A Nanobody at the Acidic Loops of a Serine Hydrolase Family Protein

The target is a serine hydrolase family protein from Geomicrobium, and the binder is a nanobody.

Target sequence: MTKQVLFIHSAGPQNAHEGSDALKGSLVQQLGNDYEWMAPPMPFPEDPKYAQWKAVLDESFASMHDGVVLIGHSLGGSVLLKYLSEEKCHVSISALCLIASPFWGVADWRREDFVLCEDFGTRLPTIPHMYFYQSKDDDQVPDTHMVYYAEKIRSLNPRLLSGKDHLFQDGLPELVTDLKQLQ

Starting binder sequence: QVQLVESGGGSVQAGGSLRLSCAASGQTSSTGGMGWFRQAPGKEREGVAALRTRFGATYYADSVKGRFTVSLDNAKNTVYLQMNSLKPEDTALYYCAAARRSGESLFDPDEYDYWGQGTQVTVSA

Folding the sequences together gives this model.
């Protein structure tokens, strides 16, 4: 059976080997033909606005079926969580994979349109498998942000890695293993 | 291993505008944040405007919100500070700064690893 994947990329340019490009390509290749991918280009990635990214998510979810897998890299993961905590999702989500996503609203990590409400964790739909992948050497998002998410989402499975930087350009085999084990 | 050179300072009458530039060279791809600080004589260095380089997120001191805009041109490795509606209290030596890592605070000078020499802005009444 083919599972749907919705992949939401990082902020910044998404040209060859920029942003999420290499990571997405590796995941598509390693997960193979059992997954049907949707990876929409998000608007104005160098100056992202939540409202514009939300509009693309509204369209994307309208074409999804129950059992969708959500993968968000960096800002893409932050936007997915905000969306799921604030909007009614009409499809079931089988897994949510967050990759190096900033926790907006802590310390000076504030961008008013990305900030999560205090109780966002209790507003999320039921998702049976939730993962957060963070590399210790990430110089863009401190690994403390994974701790902040784990404090708010009890079912989160944190995966602390090393040597992946922020962009995961050599891939993320741990995610591939986690998803394939669900079958 | 990042070098920062500011330019664009000068003298202007109140209500005028100036655009500061900060050209970055060296290993600029490894910076997580960039910011503008200023220091008036006898005062402490204070944060003015900053951005997290990978997220399009910009931040401003309350005293400059709505008047100043910070931006980044990745192709030129240059950070700009557009200063509009200038006031005499904006008179200061303006410094560009870069952080190797994205820290928890954008207006703490101790979070920044690289500093320019500064460019003077003088606003006359």
């Amino acid at each position: 059976m083919t599972k749907q994947v919705l992949f939401i990329h990082s902020a910044g340019p998404q040209n060859a080997h920029e942003g999420s490009d290499a990571l997405k390509g590796s995941l598509v290749q390693q997960l193979g033909n059992d997954y049907e991918w949707m990876a929409p280009p998000m608007p104005f990635p160098e100056d992202p606005k939540y409202a514009q990214w939300k509009a693309v998510l509204d369209e994307s979810f309208a074409s999804m079926h129950d059992g969708v897998v959500l993968i968000g890299h960096s800002l893409g993961g932050s936007v997915l969580l905000k969306y799921l905590s604030e909007e009614k999702c009409h499809v079931s989500i089988s897994a949510l994979c967050l990759i190096a996503s900033p926790f907006w609203g802590v310390a000076d990590w504030r961008r008013e349109d990305f900030v999560l409400c205090e109780d966002f964790g209790t507003r999320l739909p039921t998702i049976p498998h939730m993962y957060f992948y963070q590399s210790k050497d990430d110089d863009q998002v401190p690994d403390t942000h994974m701790v902040y998410y784990a404090e708010k989402i009890r079912s989160l499975n944190p995966r602390l890695l090393s040597g992946k930087d922020h962009l995961f350009q050599d891939g993320l085999p741990e995610l591939v293993t986690d998803l394939k084990q669900l079958q | 291993q990042v070098q920062l050179v500011e330019s664009g300072g000068g003298s202007v009458q109140a209500g005028g505008s100036l655009r500061l530039s900060c050209a970055a060279s060296g290993q600029t791809s490894s910076t997580g944040g960039m910011g503008w600080f200023r220091q008036a004589p006898g005062k402490e260095r204070e944060g003015v405007a900053a951005l997290r380089t990978r997220f399009g997120a910009t931040y401003y001191a309350d005293s400059v919100k709505g008047r100043f805009t910070v931006s980044l041109d990745n192709a030129k490795n240059t950070v700009y500070l557009q200063m509009n509606s200038l006031k005499p209290e904006d008179t200061a030596l303006y410094y560009c700064a870069a952080a190797r890592r994205s820290g928890e605070s954008l207006f703490d000078p101790d979070e920044y690893d690289y500093w320019g020499q500064g460019t003077q802005v003088t606003v006359s009444a």

Nothing here has been measured in a laboratory: the structures are computed, and each effect is called from how a structure prediction model rates the interface. Residues are numbered sequentially along each chain.

The first mutant carries A57Y, a swap in the binder's CDR2. Set against the parent sequence, here the starting binder, it is predicted to underperform. A57 is a small residue lying against W104 and R111 of the target. With tyrosine there, the model no longer settles on a reliable placement of the binder, so no new contacts can be read. A likely reason is size: the bulky ring may not fit where a methyl group did. The parent sequence stays as it was.

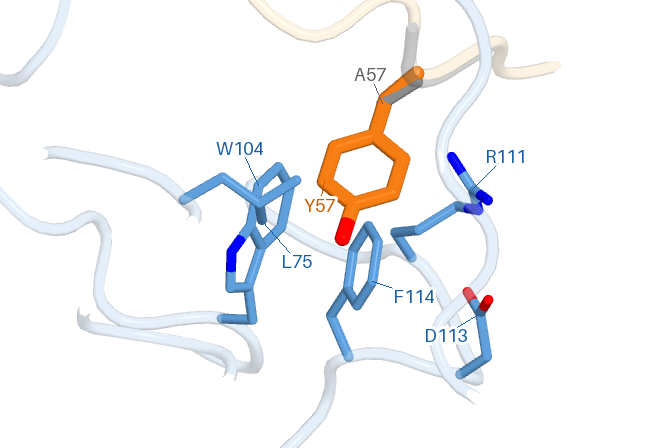
Close-up of A57Y laid onto the earlier design's pose, with the old side chain in gray, the new one in orange and target residues, including W104 and R111, in blue. Here and below, any dashes link polar atoms that lie close in one sampled model; the text counts only contacts that most of the models share.

The next mutant carries G56R, one position earlier in CDR2. When placed in the parent sequence, this swap is predicted to shift binding to the target unfavorably. G56 has no side chain, and its backbone hydrogen-bonds to the target's R111. The arginine mutant has no dependable modelled pose. Arginine is long and positively charged, and R111 is positive too, so crowding or repulsion may be to blame. G56 is kept.

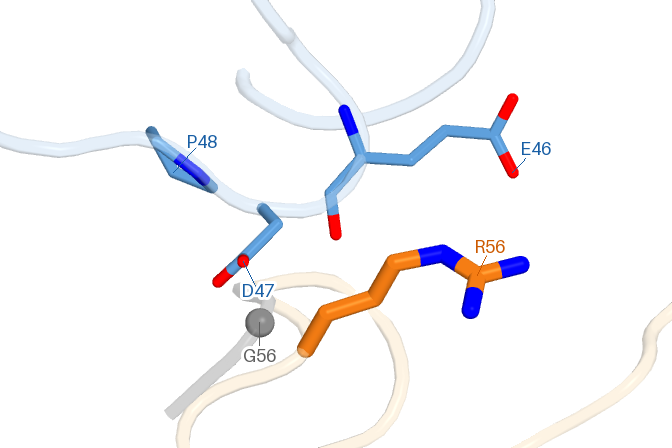
Close-up of G56R laid onto the earlier design's pose, with target residues E46, D47 and P48.

S30Y/R52K/S102R changes three loops at once: CDR1, CDR2 and CDR3. Predicted binding strength for this mutant seems lower than for the parent sequence. In the parent, S30 only grazes the target's D139. R52 does more, with its side chain hydrogen-bonded to the backbone of D108 and resting against W109. S102 lies against W109 and Q140 and hydrogen-bonds to D139 and Q140. The model gives the triple mutant no trustworthy pose. Losing the contacts of R52 and S102 could account for the drop, but the three swaps cannot be separated here. None is carried forward.

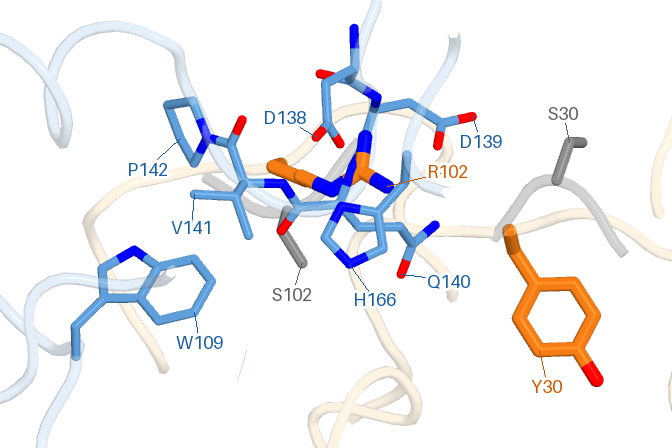
Close-up of S102R and S30Y laid onto the earlier design's pose, with target residues W109, D138, D139 and Q140 among those drawn.

E104D shortens an acidic side chain in CDR3 by one carbon. With this swap, the predicted affinity of the binder for the target rises by a large margin. E104 hydrogen-bonds to the target's T144 through its side chain, and to D108 backbone to backbone. D104 keeps the backbone pairing, but its side chain turns to W109 and H145, and it also lies against A107. The neighboring S105 loses its hydrogen bond to D108. The shorter acid probably suits this polar pocket better, as it gains two side-chain partners for the one it gives up. D104 joins the parent sequence.

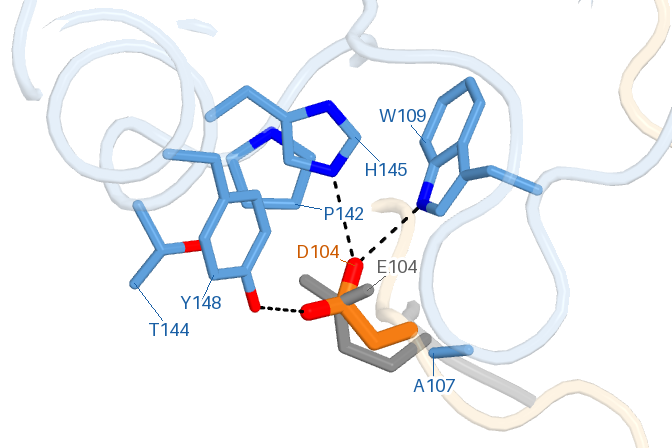
Close-up of E104D, with target residues A107, W109, T144, H145 and Y148 among those drawn.

S30Y now returns alone, in CDR1. The S30Y mutant is predicted to bind about on par with the parent sequence. S30 merely grazes D139, and Y30 finds no lasting contact with the target. A side chain that touches little before and after the swap would be expected to matter little. The result also suggests that S30Y was not the main problem in the earlier triple mutant, although the parent has changed since then. S30 is retained.

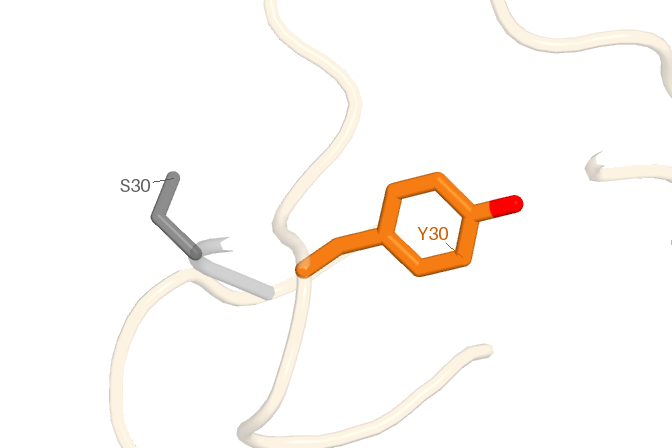
Close-up of S30Y, with the old binder laid onto the new pose and no target residue near enough to be drawn.

D104Y/L106I alters two CDR3 positions. Predicted binding of the target deteriorates sharply after this pair of swaps. In the parent sequence, D104 hydrogen-bonds to W109 and H145 through its side chain, while L106 lies against D108 and hydrogen-bonds to it through its backbone. The mutant has no reliable modelled pose. Tyrosine is larger than aspartate and lacks its negative charge, so it is a plausible culprit, but L106I came with it and the pair does not show which swap does the damage. Both are dropped.

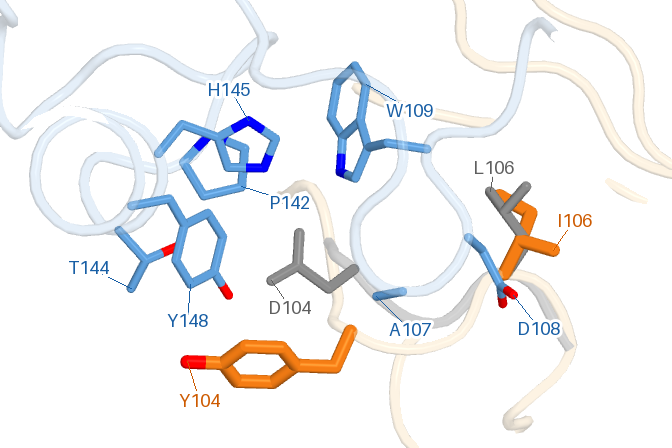
Close-up of D104Y and L106I laid onto the earlier design's pose, with target residues A107, D108, W109, T144 and H145 among those drawn.

S102W puts the largest natural side chain in place of a small one in CDR3. Set against the parent sequence, this mutant is predicted to underperform badly. S102 rests against the target's Q140, hydrogen-bonds to that residue's backbone through its side chain, and pairs backbone to backbone with D139. With W102 the model cannot place the binder confidently. The indole is probably too big for a spot where serine sits so close to the target, and it cannot replace serine's small hydroxyl. S102 stays.

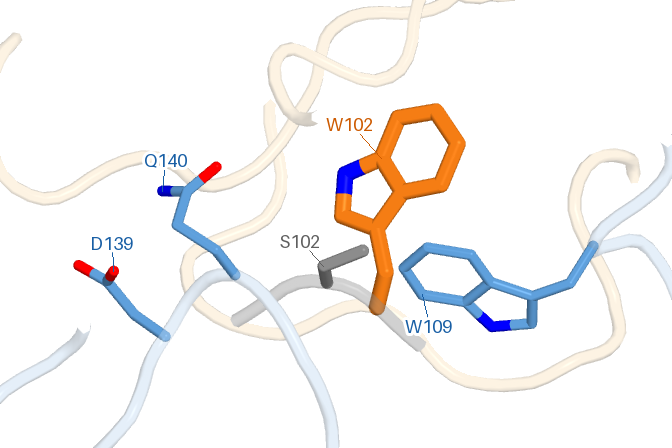
Close-up of S102W laid onto the earlier design's pose, with target residues W109, D139 and Q140.

R52M/G56W/S102N combines two CDR2 swaps with one in CDR3. When placed in the parent sequence, the set is predicted to shift binding unfavorably. This time the contacts can be read. M52 still lies against W109 but loses the hydrogen bond to the backbone of D108, as an uncharged thioether side chain would. W56 reaches A11, G12, P13 and E46. N102 keeps both hydrogen bonds but not the packing against Q140. D104 swaps its bond to W109 for one to T144. The new tryptophan contacts evidently do not make up for the losses, though no single swap can be blamed. The parent sequence is unchanged.

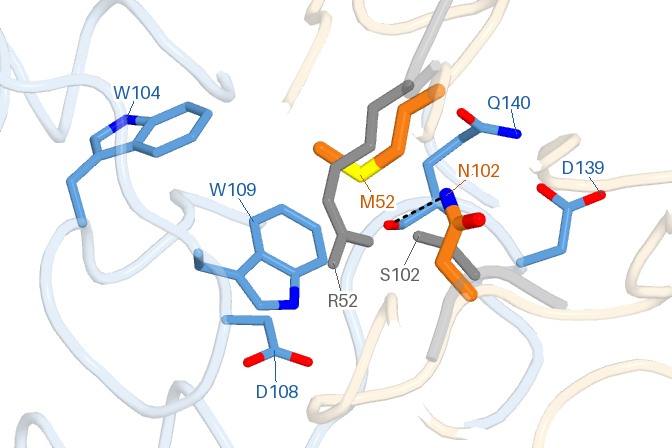
Close-up of S102N and R52M, with target residues W104, D108, W109, D139 and Q140.

R100K exchanges one positive side chain for another near the start of CDR3. Predicted binding strength for this mutant seems level with that of the parent sequence. R100 and K100 alike make only slight contact with the target's D139. The charge is preserved and little was at stake, which fits the flat result. R100 is kept.

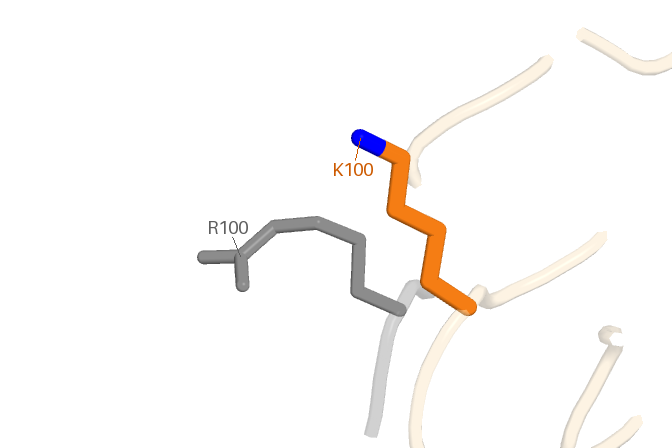
Close-up of R100K, with no target residue near enough to be drawn.

G32N adds a polar side chain in CDR1. With this swap, the predicted affinity of the binder for the target falls. G32 has only light contact with D139 and Q140. N32 hydrogen-bonds to the backbone of D139 and rests against Q140, and the binder's R101 gains a salt bridge with D139. On contacts alone this looks like an improvement, so they do not explain the loss. It is a useful warning that more contacts need not mean a better prediction. G32 remains.

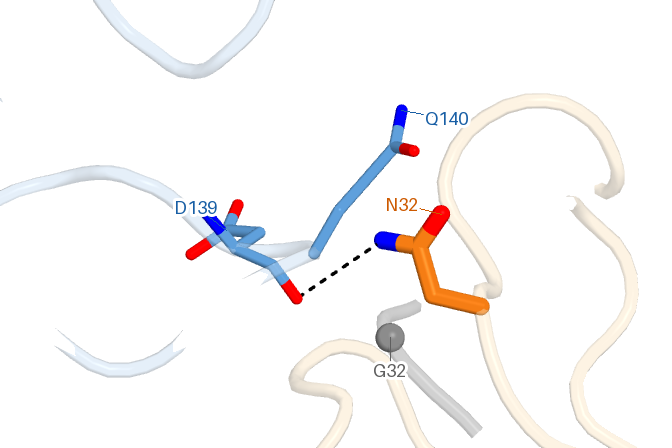
Close-up of G32N, with target residues D139 and Q140.

R54L replaces a long, charged CDR2 side chain with a greasy one. The R54L mutant is predicted to bind more tightly than the parent sequence. Both residues lie against the target's Q140, so the direct contact hardly changes, but the neighboring F55 now also reaches L75. Leucine carries no charge that must be kept in water, which may make it cheaper to bury here. L54 enters the parent sequence.

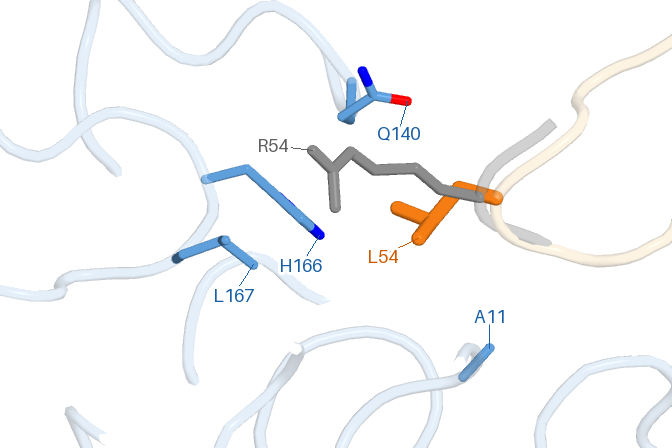
Close-up of R54L, with target residues A11, Q140, H166 and L167.

F55L/D104Y/L106R changes one CDR2 residue and two in CDR3. Predicted binding of the target deteriorates greatly with this set. F55 sits among L75, P102, W104, W109 and V141, a largely hydrophobic patch of the target. D104 hydrogen-bonds to W109, H145 and Y148, and L106 lies against D108. The mutant has no dependable modelled pose. Loss of the aromatic ring at 55 and of the acid at 104 could both contribute, but the swaps are not isolated. All three are discarded.

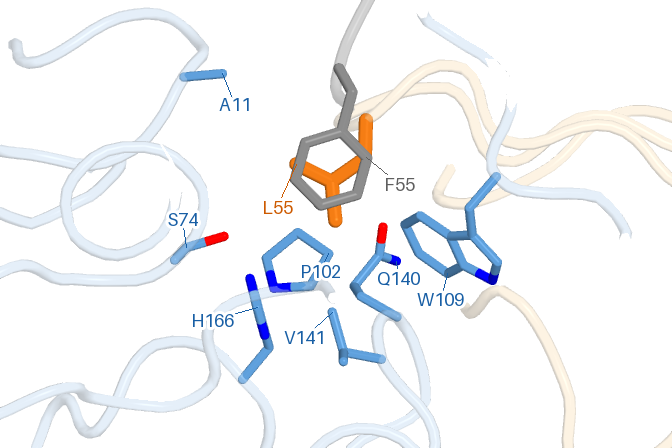
Close-up of F55L, with target residues S74, P102, W109, Q140 and V141 among those drawn.

R52E reverses the charge of a CDR2 side chain. Set against the parent sequence, the mutant is predicted to underperform by a wide margin. R52 hydrogen-bonds to the backbone of D108 and rests against W109. With glutamate, the model finds no pose it can trust. A negative side chain beside the negative D108 would be expected to repel it. This swap stands alone, so the loss belongs to position 52, and R52 stays.

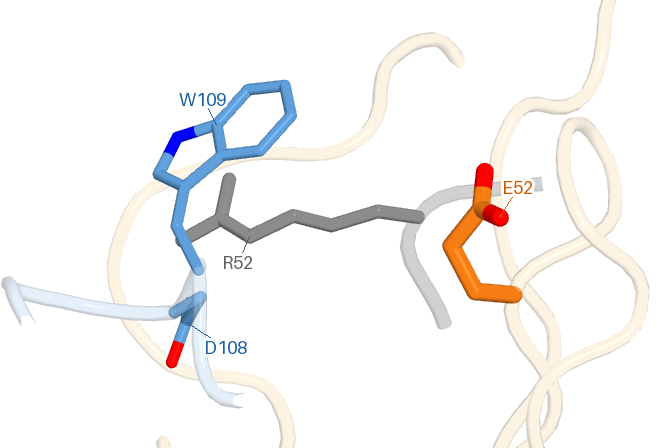
Close-up of R52E, with target residues D108 and W109.

G32A/A57S/G103S makes three small swaps, one in each CDR. When placed in the parent sequence, they are together predicted to shift binding favorably. The contacts do not explain why. A32 touches D139 and Q140 as lightly as glycine did, S57 has a weaker hold near R111 than alanine had, and S103 loses the backbone hydrogen bond to W109. Bonds from T31, G56 and R101 disappear as well. All that can be said is that these small side chains are tolerated together. All three are carried forward, with the credit unassigned.

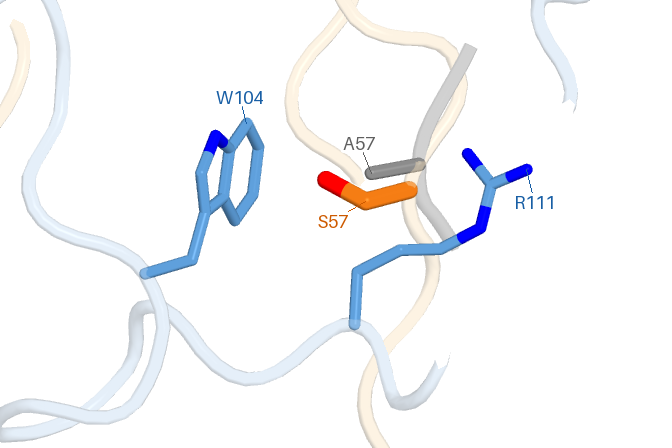
Close-up of A57S, with target residues W104 and R111.

R101K trades arginine for lysine in CDR3. Predicted binding strength for this mutant seems level with that of the parent sequence. R101 lightly touches the target's K136, D137, D138 and D139, while K101 settles against D139. Either positive side chain suits this acidic stretch, which probably explains why the swap changes so little. R101 is kept.

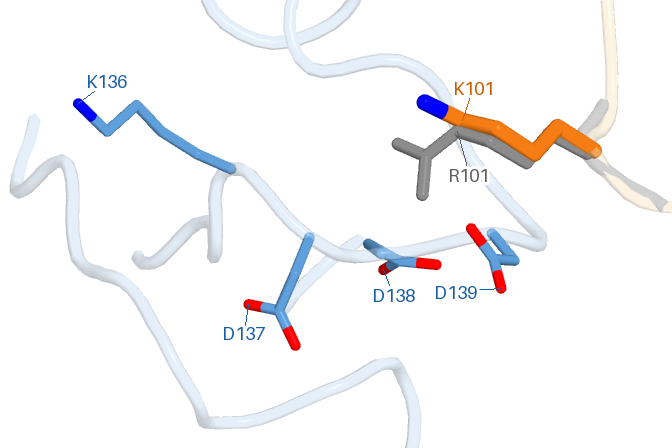
Close-up of R101K, with target residues K136, D137, D138 and D139.

G56A/S105T adds one methyl group in CDR2 and another in CDR3. With this pair, the predicted affinity of the binder for the target rises. A56 lightly touches E46, D47, P48 and R111, where G56 had no lasting contact, and T105 grazes D108 much as serine did. Elsewhere, F55 gains a backbone hydrogen bond to R111, S103 regains one to W109, and R101 rests against D139. These gains fit the improvement, but they cannot be credited to either swap alone. Both enter the parent sequence.

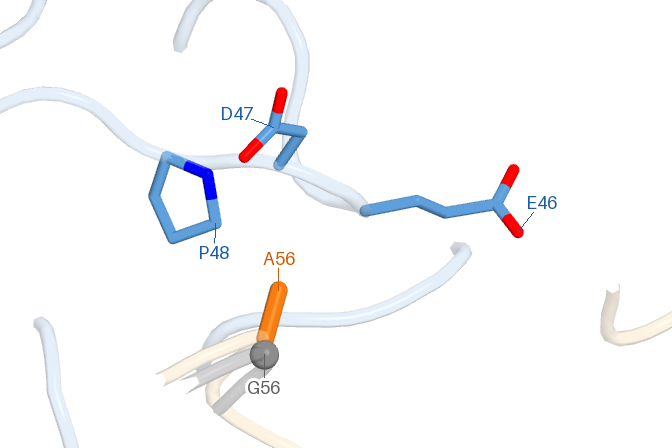
Close-up of G56A, with target residues E46, D47 and P48.

R101K is tried again in this new setting. The mutant is predicted to bind about on par with the parent sequence. R101 now forms a salt bridge with D139 as well as lying against it, and K101 keeps only the packing. Even so, the prediction hardly moves, so that salt bridge does not seem decisive. R101 is retained.

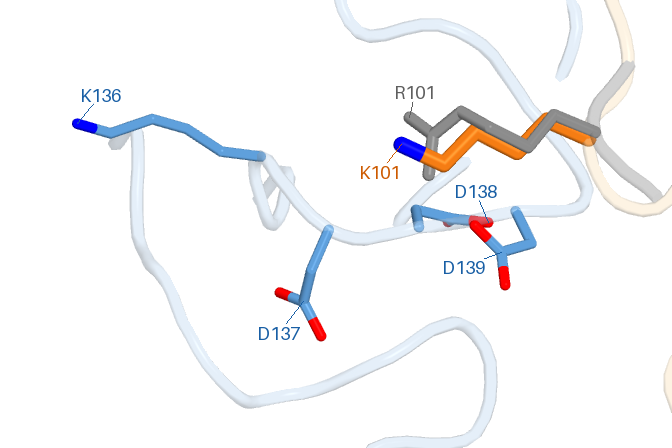
Close-up of R101K in the later parent sequence, with target residues K136, D137, D138 and D139.

The best sequence overall is therefore the G56A/S105T mutant, which also carries E104D, R54L, G32A, A57S and G103S. It is predicted to bind far better than the starting binder.

Final binder sequence: QVQLVESGGGSVQAGGSLRLSCAASGQTSSTAGMGWFRQAPGKEREGVAALRTLFASTYYADSVKGRFTVSLDNAKNTVYLQMNSLKPEDTALYYCAAARRSSDTLFDPDEYDYWGQGTQVTVSA

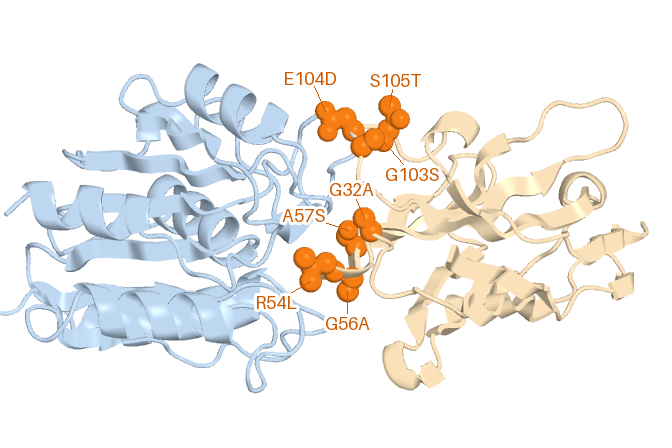
The whole final complex, with the target in pale blue, the binder in pale orange and the side chains that differ from the start shown as orange spheres.

For this target, the predictions favor a binder that places a short acid at 104, facing W109, H145 and Y148. This is the best-supported lesson, since E104D helps greatly by itself; tyrosine there appears only in failing combinations. Position 52 calls for arginine, which holds the backbone of D108 and rests against W109. Glutamate is clearly unfavorable, while lysine and methionine were tried only alongside other swaps. Position 102 calls for a small residue such as serine, close to D139 and Q140, and tryptophan is to be avoided.

At 54, uncharged leucine is favored over arginine. F55 fills the hydrophobic patch around P102, W104, W109 and V141, and L106 lies against D108; keeping both is prudent, although their replacements were never tested alone. Positions 56 and 57 favor small side chains: arginine at 56 and tyrosine at 57 each do harm, whereas alanine and serine, respectively, appear in improved combinations. Position 101 accepts either arginine or lysine near the acidic stretch from D137 to D139. Positions 30 and 100 matter little in the swaps tried. At 32, asparagine is disfavored despite its added contacts, so a contact count is no substitute for testing the whole interface.